Client: The target is a DUF4252 domain-containing protein from Bacteroidota: MKKILFILPLLLFFTMCKSSKTTTAPVKETVEVRYRDDFRAATATEKTAVLKSLKAAAANYSVLIFTQNFKGEKIVVSNATKKLYSDYVISNLKTGIADKTRIDNTVDTKIYDNLTKKEFVLLAKDAAKYKFIYLMKNPGGETTFIVTYSNTLRPLQE
The starting minibinder is: SDERRREIREKFEELRRLLIRYERELGVSEEDRRELMRLFNEFKEAVEGEESEEVIEEGYDALGEALIRVFSDNEEMLVELIKVLKEIKRLLQ

Structure prediction before any mutation:
């Protein structure tokens, strides 16, 4: 038991020191990308409340919305300077919504799935054009995720 | 503040009640019930003892992973348990 503890700290130092990009990096994945603005829109009151609660009203922010097929996996959202979100994500079958967070749409945003060890990047060039970015899991599909870029907030409650 | 601490205690009691009820309804094994209660108590004690952010996060993650493992086949129960767990985290911020 003591010998196992010594091994674990050494491995952590190795990865921190080397920035082990090629040997311990998460599996990078292509994502299915969709563009859609024909959602039935949430009321102006709901939209304002969502943007206020996330402090996401300014143009350099978008709202990332986790929607369908999350089963409780831990999702980490980060950019080059900071971690923006890290929590368990479970989709609500009644609303079709799991959670939401603010992102800086002027920089690339990395999304990491701790269950599958897969990651992908939301490119700033795409995110900067869309205020509401929907992310769902894609069970049985070719990619793990589907990203839908939109400027329309769909109703999040009911 | 004293009000926030009271709210956190109330959420821990809510989580405990749900956990005990759902374990009974699913017939969760004695081994899993003991592990869940141990992890619940470790997280609760880390929060109430005002341990470091790292220790609190470790307790949060350990309990969350165990909840997912034990309740993965009952989505409605898992959603309610994770919802209360996440509410505790938000009150800590």
All structures and binding effects here are computed estimates that experiments would have to confirm.

How would changing the binder's aspartate 61 to serine and glutamate 65 to leucine affect its engagement with the target?

Consultant: Predicted engagement weakens, and no reliable bound arrangement emerges. On the binder's third helix, Asp61 forms a salt bridge with target Lys74 and hydrogen-bonds to target Tyr88, which Glu65 also touches. Serine cannot supply that charge, though either change could be responsible.

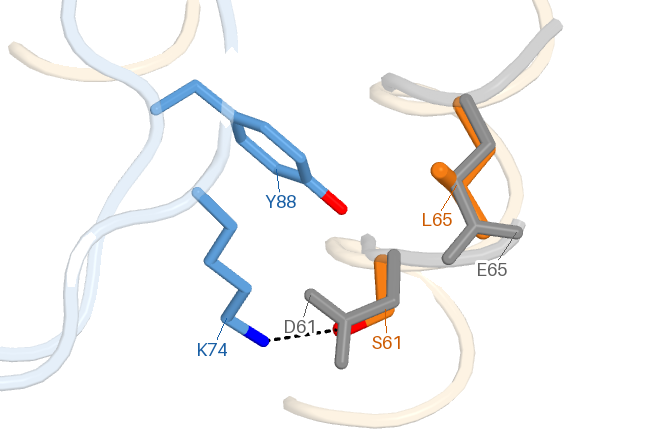
Aspartate 61 to serine and glutamate 65 to leucine near target Lys74 and Tyr88, with old side chains gray, new ones orange and target residues blue. These views use one predicted model apiece and draw its polar contacts as dashes; only those that persist from model to model count as bonds in the text.

Client: With isoleucine 68 to tryptophan and valine 79 to histidine, would the complex be more or less stable?

Consultant: About equally stable in the prediction. Trp68 keeps isoleucine's contacts with target Gly72 and Tyr88, adds Glu73 and Leu115, and hydrogen-bonds to Gly72's backbone. His79, on helix four, meets target Ile90 as valine does. Losses elsewhere, including binder Leu78's contact with Ile90, may offset the gains.

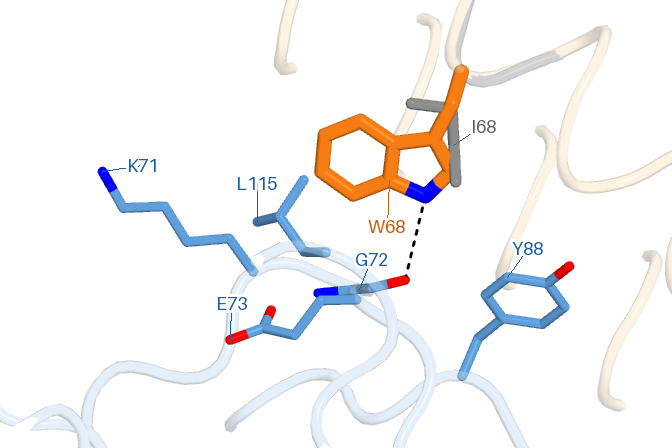
Isoleucine 68 to tryptophan, with target Gly72, Glu73, Tyr88 and Leu115.

Client: Does the variant with aspartate 61 to serine and isoleucine 68 to methionine bind less well than the working design?

Consultant: Yes, it is predicted to bind less well, and its placement is uncertain. Methionine preserves the hydrophobic character beside target Gly72 and Tyr88, so suspicion falls on the change shared with round one, which removes the bridge to target Lys74.

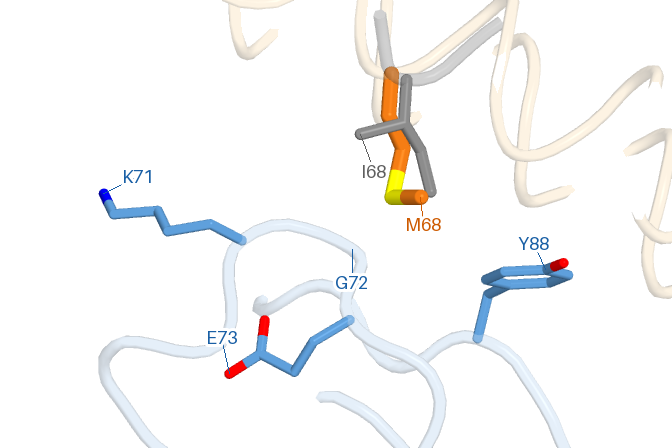
Isoleucine 68 to methionine, with target Gly72 and Tyr88.

Client: How does binding shift, if at all, with isoleucine 68 to valine and isoleucine 82 to leucine?

Consultant: Predicted binding shifts upward, and this becomes the working design. The smaller Val68 keeps target Tyr88 but leaves Gly72, while Leu82, on helix four, trades target Ile90 for Tyr88. Binder Glu57 also gains a salt bridge with target Lys83. The pair may fit around the tyrosine ring better.

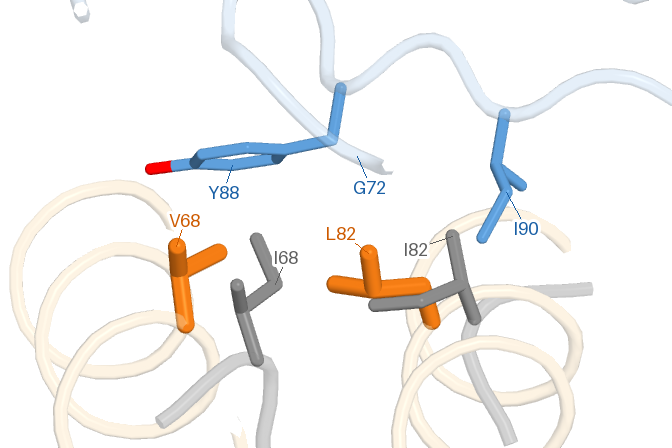
Isoleucine 68 to valine and isoleucine 82 to leucine, with target Gly72, Tyr88 and Ile90.

Client: Is tyrosine 60 to asparagine with leucine 82 to lysine better, worse or a tie?

Consultant: Far worse by prediction, with no dependable docking. Binder Tyr60 hydrogen-bonds to target Asp87 and rests against it and Tyr88, which Leu82 also contacts. Removing the ring while putting a charge into hydrophobic packing plausibly disrupts this patch.

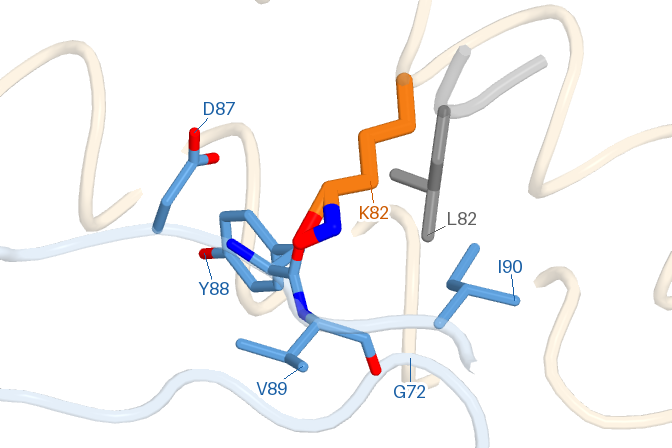
Leucine 82 to lysine, with target Asp87, Tyr88 and Ile90.

Client: Which way does binding move with aspartate 61 to threonine and glutamate 65 to tyrosine?

Consultant: Sharply downward in the model. Thr61 reduces the salt bridge with target Lys74 to a hydrogen bond. Tyr65 reaches target Lys74, Tyr88, Asn114 and Leu115, where glutamate only grazes Tyr88. But the binder repositions: its Glu57 switches from target Lys83 to Lys74, and its Lys89 loses a bridge to target Asp87. The added contacts apparently cannot compensate.

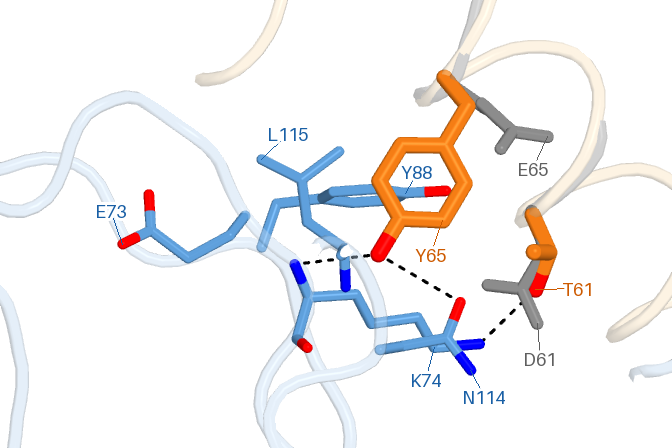
Aspartate 61 to threonine and glutamate 65 to tyrosine, with target Lys74, Tyr88, Asn114 and Leu115.

Client: How would glutamate 57 to aspartate and lysine 86 to arginine alter engagement?

Consultant: Modelled engagement weakens greatly, although both charges are preserved. Arg86 retains lysine's contacts with target Asp87, Tyr88 and Asp99. The shorter Asp57, on helix three, loses target Lys83, and binder Lys89 loses its bridge to Asp87. Reach may matter as much as charge.

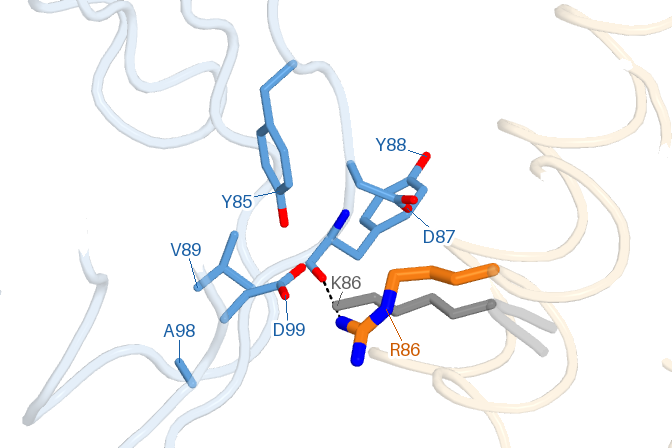
Lysine 86 to arginine, with target Asp87, Tyr88 and Asp99.

Client: Would lysine 89 to leucine make the complex more or less stable?

Consultant: Much less stable, the prediction says, leaving the binder without a convincing position. Lys89, late in helix four, hydrogen-bonds to the backbone of target Ser86 and pairs with Asp87. Leucine's side chain can do neither, and this change is enough by itself.

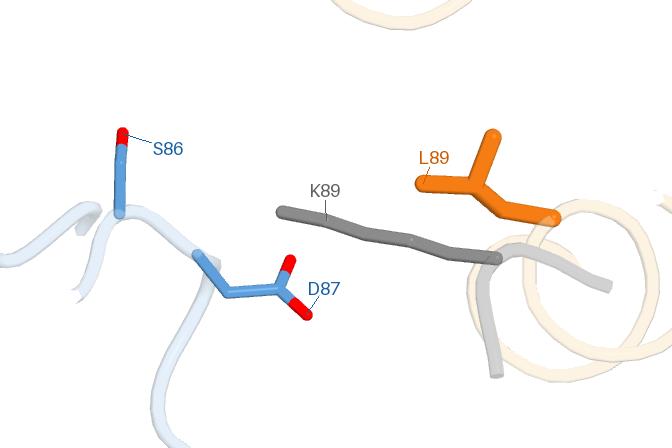
Lysine 89 to leucine, with target Ser86 and Asp87.

Client: Does glutamate 65 to alanine with lysine 89 to leucine bind less well than the working design?

Consultant: Yes, far less well as computed, again without a trustworthy arrangement. Trimming Glu65, which only brushes target Tyr88, does not make up for losing Lys89's polar contacts.

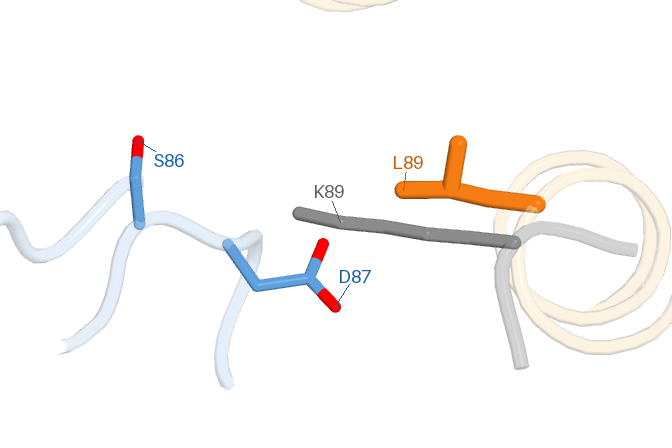
Lysine 89 to leucine, with target Ser86 and Asp87.

Client: Does binding shift with valine 79 to tyrosine?

Consultant: Predicted binding shifts strongly upward, so the change joins the working design. Valine touches only target Ile90. Tyrosine keeps that contact, extends along the target loop at Ser91 and Asn92, and hydrogen-bonds to Asn92. A long aromatic side chain with a polar tip seems to suit this partly polar surface.

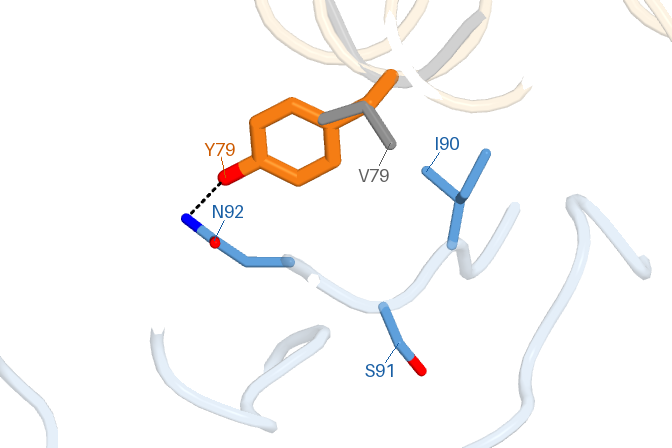
Valine 79 to tyrosine, with target Ile90, Ser91 and Asn92.

Client: How would you tag glutamate 45 to glutamine: better, worse or tie?

Consultant: A predicted tie, so Glu45 stays. Neither side chain at this position on helix two has a lasting contact with the target.

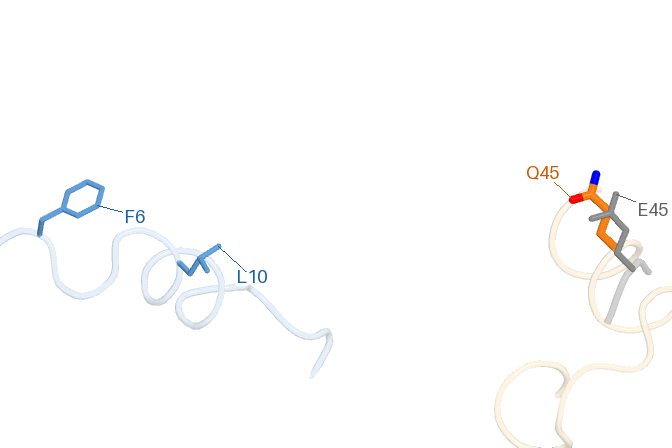
Glutamate 45 to glutamine, with target Phe6 and Leu10.

Client: In which direction do arginine 5 to methionine and glutamate 75 to histidine move binding?

Consultant: Upward in the prediction, and both enter the working design. Position 5, on helix one, makes no steady target contact either way. On helix four, His75 gives up glutamate's salt bridge with target Lys71, but lies against Ile90 and Leu93 and hydrogen-bonds to Ser91's backbone. That combination probably explains the gain, though histidine is not tried alone.

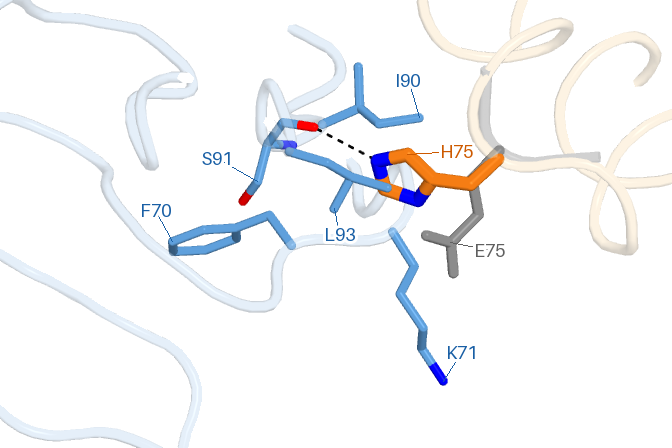
Glutamate 75 to histidine, with target Lys71, Ile90, Ser91 and Leu93.

Client: What do lysine 86 to glutamate and lysine 89 to tyrosine do to engagement?

Consultant: Computed engagement becomes much weaker. Glu86 loses the salt bridge to target Asp99 and puts a negative charge near Asp87, likely causing repulsion. Tyr89 loses the hydrogen bond to target Ser86 and scarcely reaches it. Binder Arg90 picks up both aspartates, without rescuing the result.

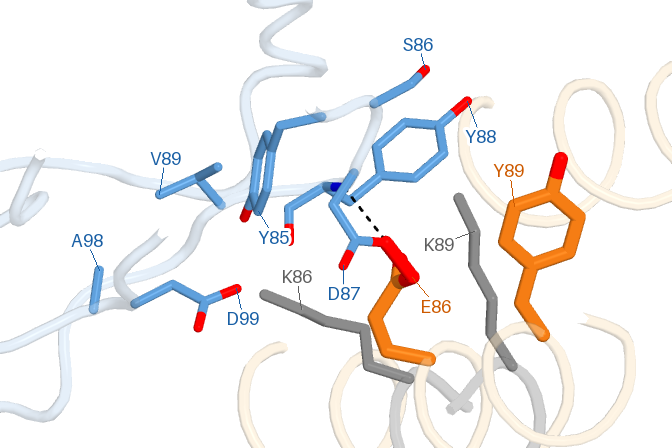
Lysine 86 to glutamate and lysine 89 to tyrosine, with target Ser86, Asp87 and Asp99.

Client: Is the complex more or less stable with glutamate 7 to glutamine and arginine 9 to methionine?

Consultant: Expected stability is about the same, and neither change is kept. Both sit on helix one, away from the target before and after.

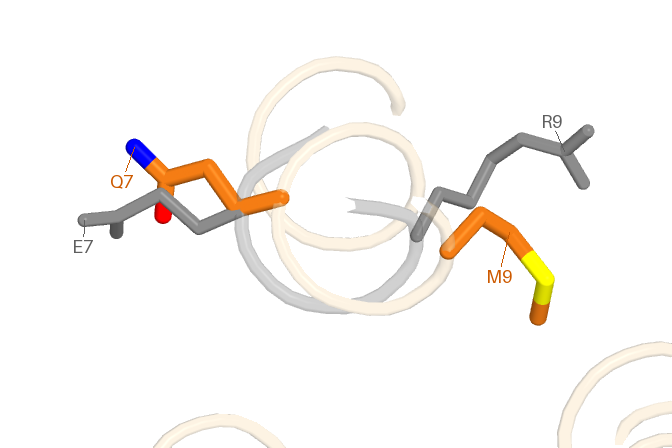
Glutamate 7 to glutamine and arginine 9 to methionine, with no target residue close enough to draw.

Client: Does valine 68 to glutamine with histidine 75 to asparagine bind less well than the working design?

Consultant: Yes, less well in the model. Here Val68 contacts target Gly72 and Tyr88; glutamine hydrogen-bonds to Gly72's backbone but leaves Tyr88. Asn75 keeps target Leu93 while losing Ile90 and the bond to Ser91. Reduced packing at either position could explain the drop.

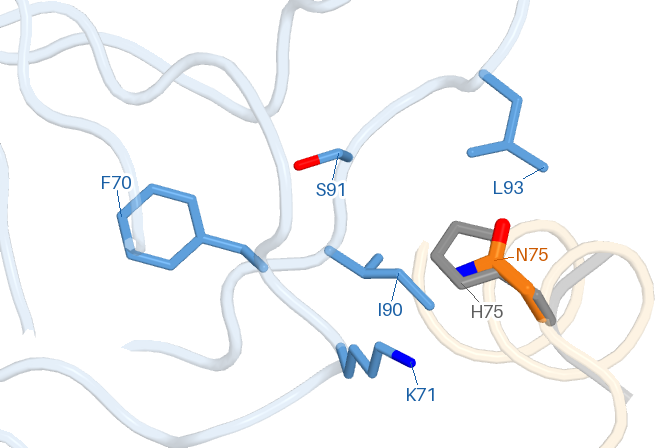
Histidine 75 to asparagine, with target Ile90, Ser91 and Leu93.

Client: Is there any shift with glutamate 76 to leucine?

Consultant: Predicted binding hardly shifts, so Glu76 remains. Both side chains only skim target Leu93 from helix four, probably too lightly for added hydrophobicity to help.

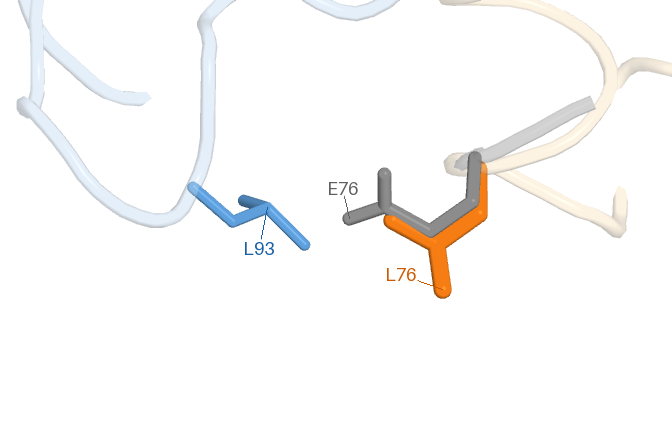
Glutamate 76 to leucine, with target Leu93.

Client: Better, worse or tie for glycine 64 to alanine with glutamate 76 to threonine?

Consultant: A tie, as modelled. Ala64, on helix three, settles against target Tyr88, which glycine hardly touches, while Thr76 loses the faint contact with target Leu93. Binder Val68 leaves Tyr88, and Asp61 and Glu65 rearrange their hydrogen bonds to it, suggesting an even exchange.

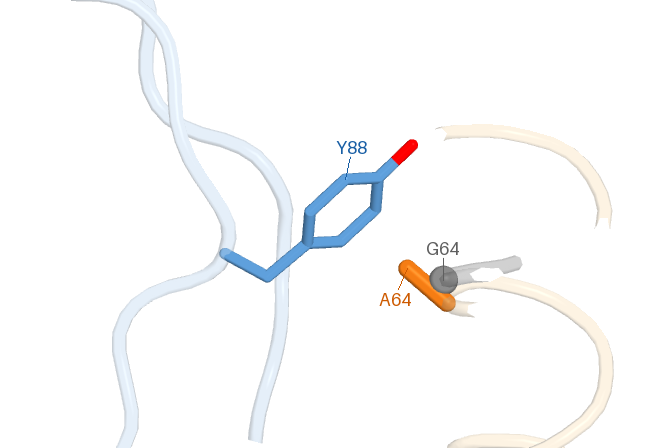
Glycine 64 to alanine, with target Tyr88.

Client: Which design comes out best overall?

Consultant: The working design from round twelve, carrying Met5, Val68, His75, Tyr79 and Leu82. It is predicted to bind far better than the start, with a confidently modelled interface.

Its sequence is: SDERMREIREKFEELRRLLIRYERELGVSEEDRRELMRLFNEFKEAVEGEESEEVIEEGYDALGEALVRVFSDNHEMLYELLKVLKEIKRLLQ

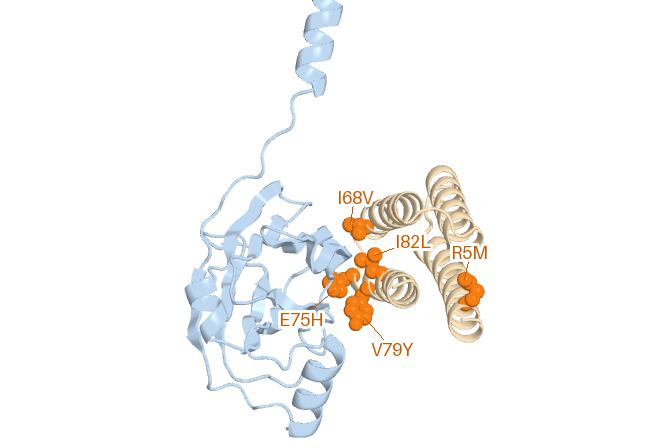
The final complex, with the target pale blue, the binder pale orange and side chains that differ from the start as orange spheres.

Client: What does this target want from a binder?

Consultant: The predictions favor helices three and four covering the target from Ser86 to Leu93. Around target Tyr88 and Ile90, they favor hydrophobic packing from binder Val68, Leu78 and Leu82, with Tyr60 also bonding to target Asp87. The target's Ser91 to Leu93 loop suits rings that both pack and hydrogen-bond: His75 and especially Tyr79, the clearest single gain.

They also favor matching charges: binder Glu57 and Asp61 facing target Lys83 and Lys74, and binder Lys86 and Lys89 facing target Asp99, Asp87 and Ser86's backbone.

They argue against shortening, neutralizing or reversing those charged side chains, or making positions 68 and 82 polar, though only Lys89 among these is changed alone. Changes at binder positions 7, 9, 45, 64 and 76 offer little, and extra contacts need not help when existing ones are displaced.